# Side-chain substitutions in a nanobody directed at a plant glutaredoxin

A methionine immediately after a pair of cysteines distinguishes the site studied here on the glutaredoxin-C9-like protein of Impatiens glandulifera. Around it lies a mostly helical surface bordered by loops. The binder is a nanobody (VHH) of 119 residues. Every structure and effect described is predicted, and none rests on a binding measurement.

Target sequence: MSKLTIPIPIPKDDYHVMKNMISQNAVTIVGMRDCCMVHVVEHLIHGFGARLTTYNIDEEDKMNALDQLGRIINGVGEDKVSYKQLPLVFIGGRLFGGVDRVISSHVRAELIPALKEVGAMWV

Starting nanobody: EVQLVESGGGVVQPGGSLRLSCAASGFDIYDYLMSWVRQAPGKGPEWVSWILSFLGLIFYADSVKGRFTISRDNSKNTLYLQMNSLRPEDTALYYCATDDVRTGRRISSSQGTLVTVSS

Modelled complex:
């Protein structure tokens, strides 16, 4: 067995990273790395001239990251976030919703006003 | 039954052109994210282009911008990829895919067609 140079990885502390990212940015997307719908949401929001930041969850960290994301949204000891709910979008530090909420808000002309309210857009 | 059937691949010289087709059945491509994905030997899959028709959104990878054009024909429920000014690095297996925009789940993908760009 190899020495300490190849131990089982210590789980990342995604909670503080995600929490700080969500609170410090006007728009944050949390989703799985290489997810097509993360890519679509990024393209849509960037297309409006809005600033955003994306937290990408790697497959090997999925369960830990989802548990920590659930703590941010629901508080300690609350329901877990399912990977089927991702990507999730935060606007102004608050959970806005998933892809269906982003798309429906865009279709109803409600997304741009929400982005402007938190200063995500400069036009 | 949801099906995607692609065609139009082949061997071309550098600078040549090909048009790929992806015929869809079992659903209306207007309502779904339709994409072209390629996988070159020894590399992972790469989105070449996608279109989300009901939102009027189109994406191209930087490596293909200005050379490739994604389009669709509603009457034939068919997705196209016009590839111009082809380069050897465009050599890959190309396939089309459909994802559900509400869930992000892959619904279907075609088997793929080989595009080879070589002298």
């Amino acid at each position: 067995m190899s020495k300490l140079t190849i131990p089982i990885p210590i789980p990342k502390d995604d909670y503080h990273v995600m929490k700080n990212m969500i609170s410090q940015n006007a728009v944050t997307i949390v989703g799985m790395r290489d997810c097509c719908m993360v890519h679509v949401v990024e393209h849509l929001i960037h297309g409006f001239g809005a600033r955003l930041t994306t937290y990408n969850i790697d497959e090997e960290d999925k369960m830990n990251a989802l548990d920590q994301l659930g703590r941010i949204i629901n508080g300690v000891g609350e329901d877990k976030v399912s990977y089927k709910q991702l990507p999730l979008v935060f606007i102004g530090g608050r959970l806005f919703g998933g892809v269906d909420r982003v798309i429906s808000s865009h279709v109803r002309a409600e997304l741009i006003p929400a982005l402007k309210e938190v200063g995500a857009m400069w036009v | 039954e949801v099906q995607l059937v692609e065609s139009g691949g082949g061997v071309v010289q550098p600078g040549g052109s090909l048009r790929l087709s992806c015929a869809a059945s079992g659903f209306d491509i207007y309502d779904y994210l339709m994409s072209w994905v390629r996988q070159a030997p020894g590399k992972g899959p790469e989105w070449v282009s996608w279109i989300l028709s009901f939102l009027g959104l189109i994406f191209y990878a930087d490596s293909v911008k200005g050379r490739f054009t994604i389009s669709r024909d509603n009457s034939k429920n068919t997705l196209y990829l016009q590839m111009n000014s082809l380069r050897p690095e465009d050599t890959a297996l190309y396939y089309c895919a459909t994802d559900d925009v509400r869930t992000g789940r892959r619904i279907s993908s075609s088997q793929g067609t080989l595009v080879t760009v070589s002298s």

Numbering is sequential along each chain and follows no antibody scheme. At the start, binder L33, W47, W50, L57 and F59 cover the target stretch from C35 to L44, and binder L55 meets target I103. In the nanobody's third hypervariable loop (CDR3), D99, V101 and R102 rest on target C36, M37 and D100, respectively.

Variant 1. Bearing the F59T and G104I substitutions, the binder is predicted to bind less strongly than the starting design. Originally, F59 lies against target H39, while G104 grazes target C36 and M37. The variant has no reliable modelled placement, so the lost aromatic ring and the added loop bulk are only possible causes.

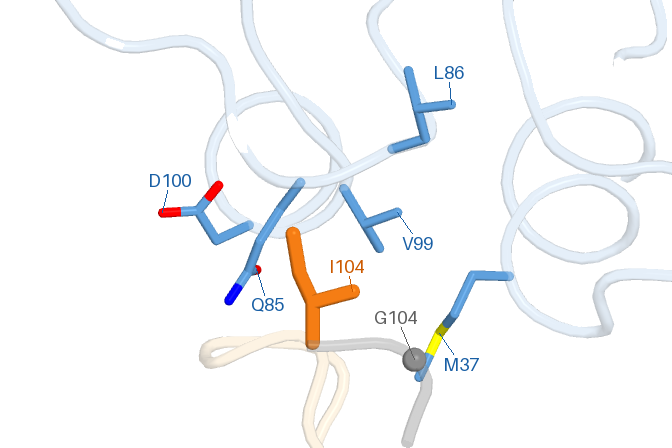
G104I near target M37, Q85 and V99, with the old side chain in gray, the new one in orange and target residues in blue. Here and below, any dashes link polar atoms that lie close in one sampled model; only those that persist from model to model count as bonds in the text.

Variant 2. For L33Y with F59M, the takeaway is that predicted binding deteriorates sharply. L33 ordinarily sits against target C36 and V40, and F59 against target H39. Tyrosine may be too large for the leucine's place, or methionine a poor substitute for a flat ring, but the new arrangement is too uncertain to tell.

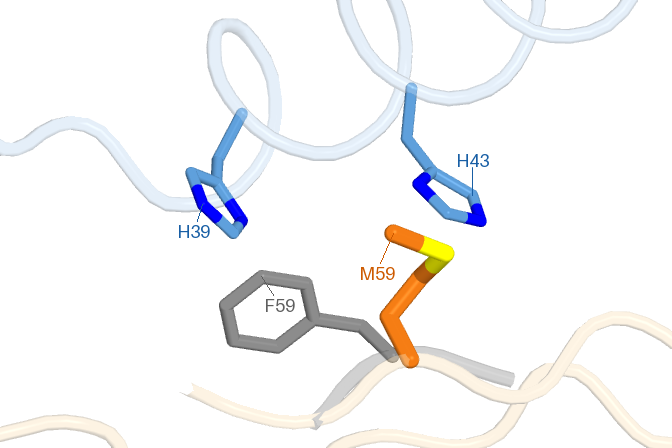
F59M beside target H39 and H43, with the variant laid onto the earlier design's pose.

Variant 3. Computationally, the binder carrying L57S, V101W and T103I compares very unfavorably with the starting design. The original residues meet target L44, M37 and, marginally, L86, respectively. Serine offers less nonpolar surface, while the other substitutions enlarge CDR3. No dependable complex emerges to show which change matters.

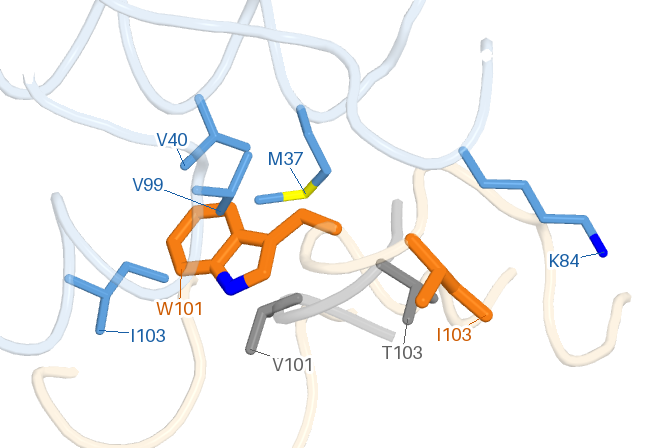
V101W and T103I near target M37, K84 and V99, superimposed on the earlier design's pose.

Variant 4. With W50Q and I58R, the binder is expected to bind much less strongly. In the starting design, W50 hydrogen-bonds to target H39 and lies against H39, V40 and H43, while I58 forms a backbone hydrogen bond with target H43. Both replacements are more polar, but their contacts cannot be established, and neither can be blamed alone.

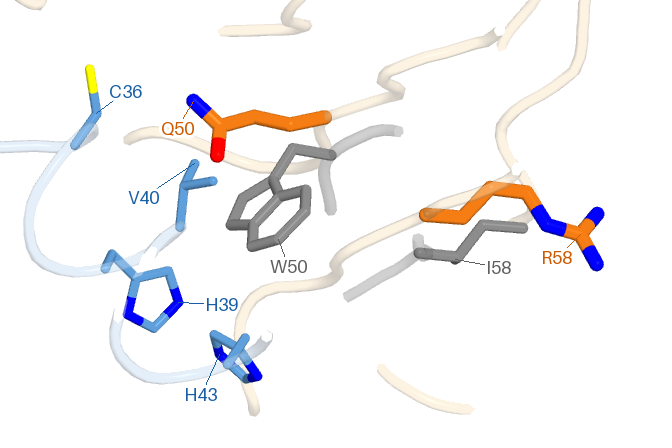
W50Q and I58R with target C36, H39, V40 and H43.

Variant 5. The verdict on G56D, V101Y and G104S is that predicted binding improves. Y101 keeps the valine's contact with target M37 and also reaches target V99 and I103. S104 lightly touches target M37, Q85, L86, P87 and V99, whereas position 56 has no consistent contact before or after. Binder L33 gains target M37, binder L55 gains target H106, and binder D99 moves from target C36 to M37. The tyrosine plausibly helps by bridging two helical segments, although its effect is not isolated. All three substitutions are carried forward.

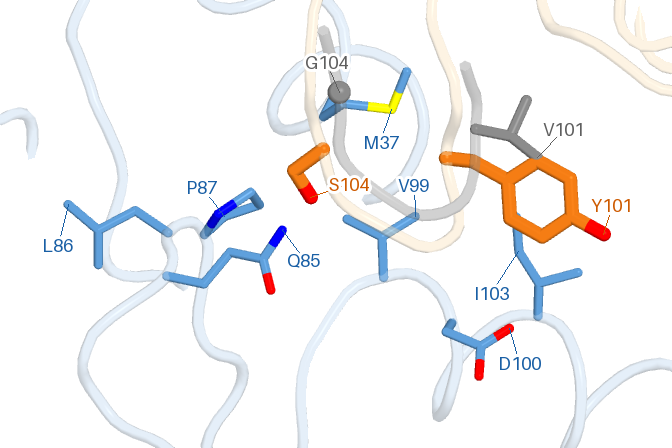
V101Y and G104S among target M37, Q85, V99 and I103.

Variant 6. In the calculations, the binder carrying Y101Q and S104I fares far worse than the best design so far. Glutamine removes the ring that spans target M37, V99 and I103, and isoleucine may crowd the target loop from Q85 to P87. Both explanations are inferences, since the variant cannot be positioned with confidence.

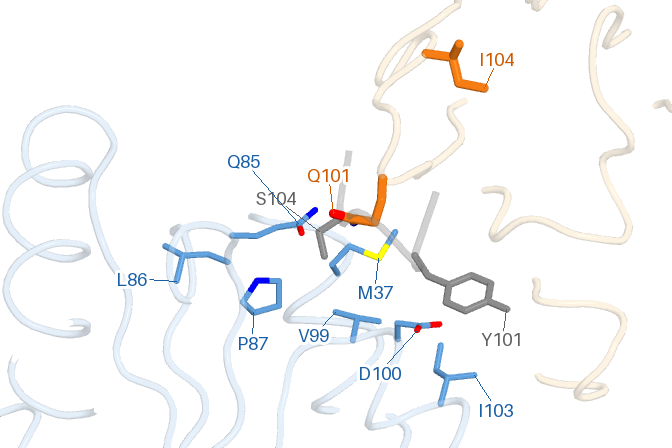
Y101Q and S104I near target M37, Q85, V99 and I103, overlaid on the earlier design's pose.

Variant 7. Bearing L33F and L52G, the binder is predicted to hold the target much more weakly. L33 fits against target C36, M37 and V40, while L52 only brushes target I103. The new contacts are unresolved. As in variant 2, an aromatic residue at 33 may be too bulky, though glycine could also loosen the binder's backbone.

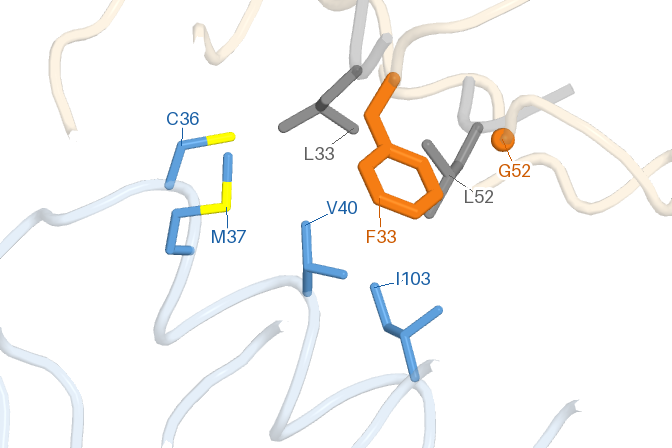
L33F and L52G with target C36, M37, V40 and I103, placed on the earlier design's pose.

Variant 8. For binder substitutions D100E and Y101H, the result is that computed binding deteriorates greatly. Binder D100 has only a glancing contact with target M37, whereas Y101 covers target M37, V99 and I103. Histidine's smaller, more polar ring may suit this patch poorly, but there is no trustworthy structure to confirm it.

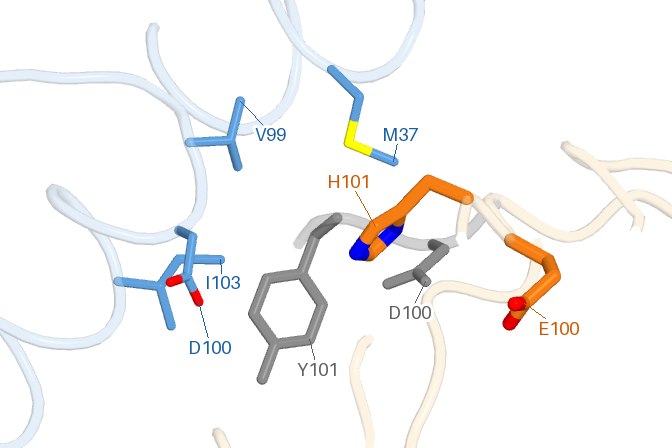
Binder Y101H and D100E near target M37, V99 and I103, laid onto the earlier design's pose.

Variant 9. Computationally, the binder carrying W50S and R105E compares very favorably with the best design so far. Serine gives up the tryptophan's hydrogen bond and packing around target H39, and merely skims target C36 and V40. Position 105 stays peripheral, near target Q85 and now M37. Elsewhere, binder S35, P45 and W47 gain target C36, D34 and H43, respectively, while binder L33, F54 and L55 lose target C36, I103 and H106. Removing the large ring may let the nanobody's framework settle closer, although the charge reversal could also contribute. Both substitutions are kept.

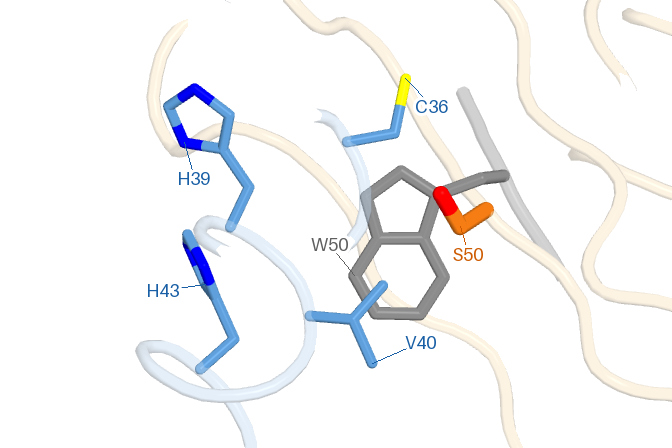
W50S beside target C36, H39, V40 and H43.

Variant 10. With the reversions S50W, Y101V and S104G, the binder is predicted to bind far less strongly. W50 recovers its hydrogen bond to target H39, but the binder shifts and loses the framework contacts just gained. Y101 had packed against target V99, D100 and I103, with a backbone-to-backbone hydrogen bond to that aspartate; valine meets only target V40. Glycine gives up the serine's packing against target M37 and Q85. G56D and R105E, both still present, are thus insufficient to sustain the predicted gains.

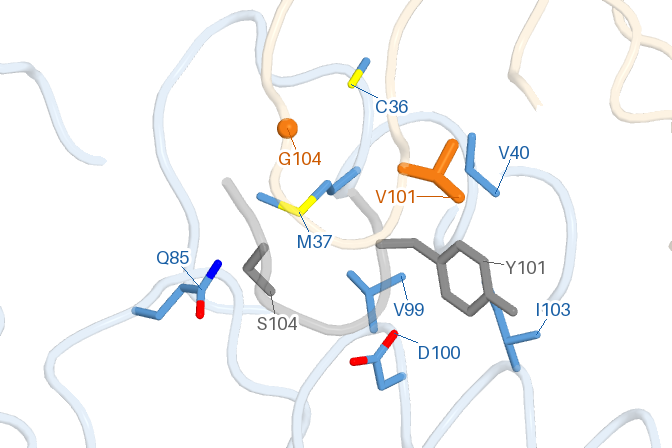
Y101V and S104G among target M37, V40, Q85, V99 and D100.

Variant 11. The takeaway for F59H, E105S and R106V is that modelled binding deteriorates steeply. In the best design so far, F59 lies across target V40, H43 and L44, while E105 and R106 scarcely reach the target. A more polar ring on that largely nonpolar patch is a plausible cause, though the variant's placement is uncertain.

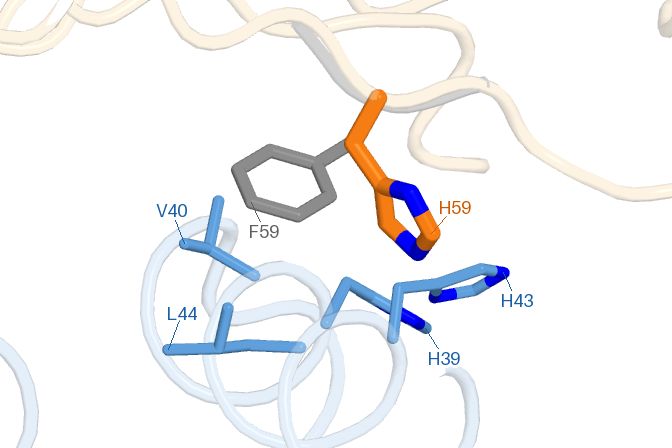
F59H near target H39, V40, H43 and L44, superimposed on the earlier design's pose.

Variant 12. By computation, the binder carrying L52I and L55Y binds comparably to the best design so far. I52 firms up a marginal contact with target I103, and Y55 reaches that residue while retaining target V107. Binder L57 also gains target I103, but Y101 loses it and F59 loses target H43. The gains and losses appear to cancel, and the substitutions are not retained.

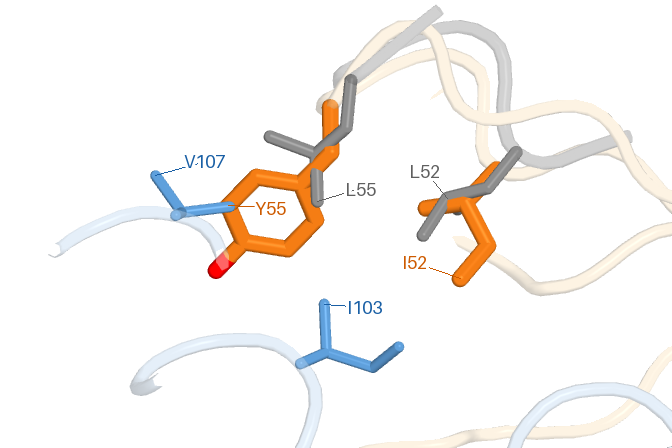
L55Y and L52I beside target I103 and V107.

Variant 13. Bearing L33Y, T103S and S104K, the binder is expected to bind much more weakly. Beforehand, L33 contacts target M37 and V40, S104 contacts target M37 and Q85, and T103 just reaches that glutamine. Larger side chains at 33 and 104 could crowd the methionine, although no reliable arrangement is obtained.

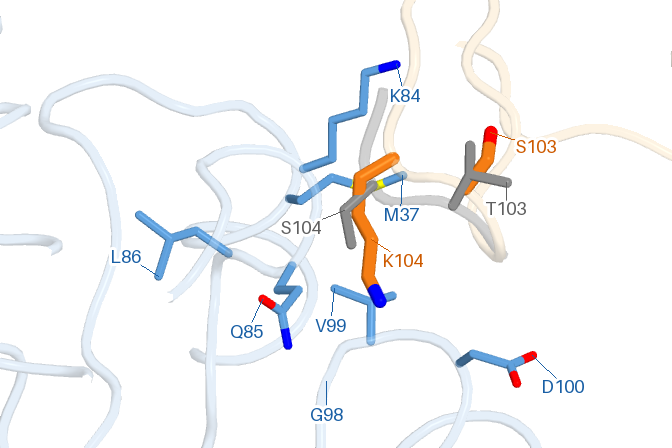
S104K and T103S near target M37, K84, Q85 and V99.

Variant 14. For D99L with S104N, the finding is that predicted binding deteriorates substantially. L99 preserves the contact with target M37, and N104 exchanges the serine's packing for hydrogen bonds to the backbone of target K84, Q85 and L86. Binder Y101 gains target M37 but loses its backbone bond to target D100, and binder P45 leaves target D34. New hydrogen bonds apparently need not repay the disturbance of existing contacts.

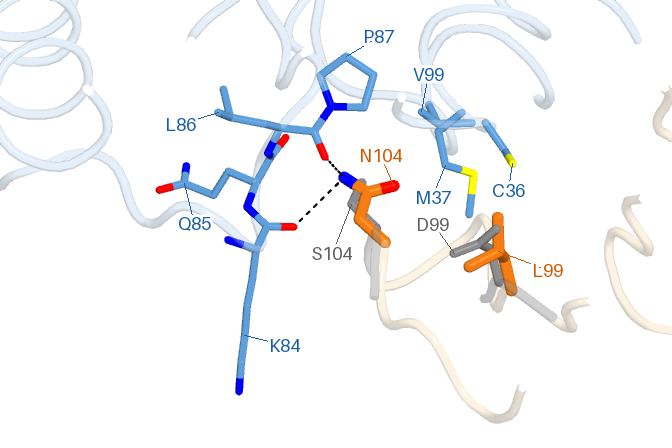
S104N and D99L with target M37, K84, Q85 and L86.

Variant 15. Computationally, the binder carrying L57T and D99A falls far short of the best design so far. L57 had lightly touched target I103 and H106, and D99 had rested on target M37. The nanobody now adopts a different pose, with T57 on target L66 and A99 grazing target R71. The original residues may help maintain the earlier orientation, but the contacts do not show how.

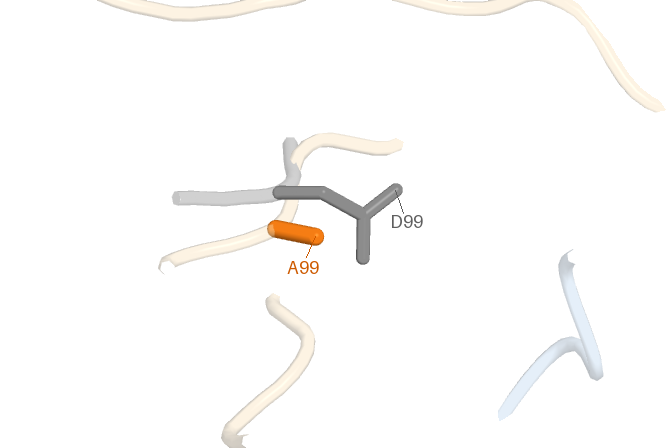
D99A, with the old binder laid onto the new pose and no target residue close enough to be drawn.

Variant 16. With F59Y and S104L, the binder is predicted to bind far less strongly. Y59 retains the phenylalanine's contacts with target V40, H43 and L44, while L104 keeps target Q85 and trades target M37 for V99. These modest changes do not explain so large a decline. Every residue larger than serine tried at 104 accompanies a loss, which suggests limited room, although a cost from the tyrosine hydroxyl remains possible.

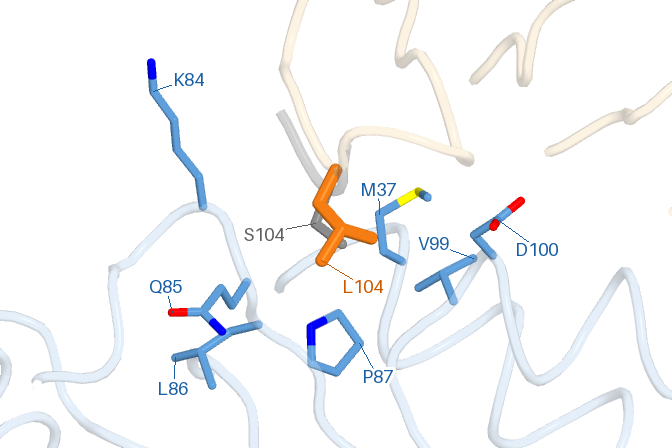
S104L among target M37, Q85, L86 and V99.

The best design overall is variant 9, which carries W50S, G56D, V101Y, G104S and R105E. It is predicted to bind far better than the starting design, with a confidently modelled interface.

Final nanobody: EVQLVESGGGVVQPGGSLRLSCAASGFDIYDYLMSWVRQAPGKGPEWVSSILSFLDLIFYADSVKGRFTISRDNSKNTLYLQMNSLRPEDTALYYCATDDYRTSERISSSQGTLVTVSS

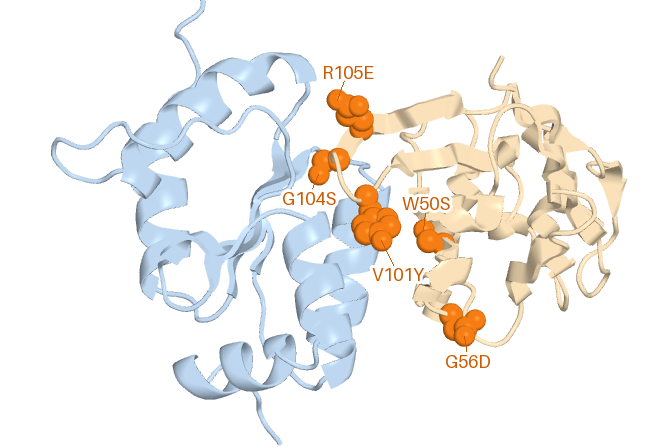
The final complex, with the target in pale blue, the binder in pale orange and side chains that differ from the start as orange spheres.

The predictions favor a binder that covers both helical segments of the site. Along target D34 to L44, the interface rests on binder L33, S35, P45, W47, F59 and D99, with a backbone hydrogen bond from binder Y60 to target H43. On the other segment, binder Y101 spans target V99, D100 and I103, flanked by R102 on target D100 and L55 on target V107.

The favored combination in the binder is leucine at 33, phenylalanine at 59, tyrosine at 101 and small serines at 50 and 104, while 52 and 55 tolerate some change. The predictions discourage aromatic residues at 33, smaller or more polar replacements at 59, bulk at 104, and replacing D99 or Y101. Because the substitutions always come in groups, each of these preferences remains an inference.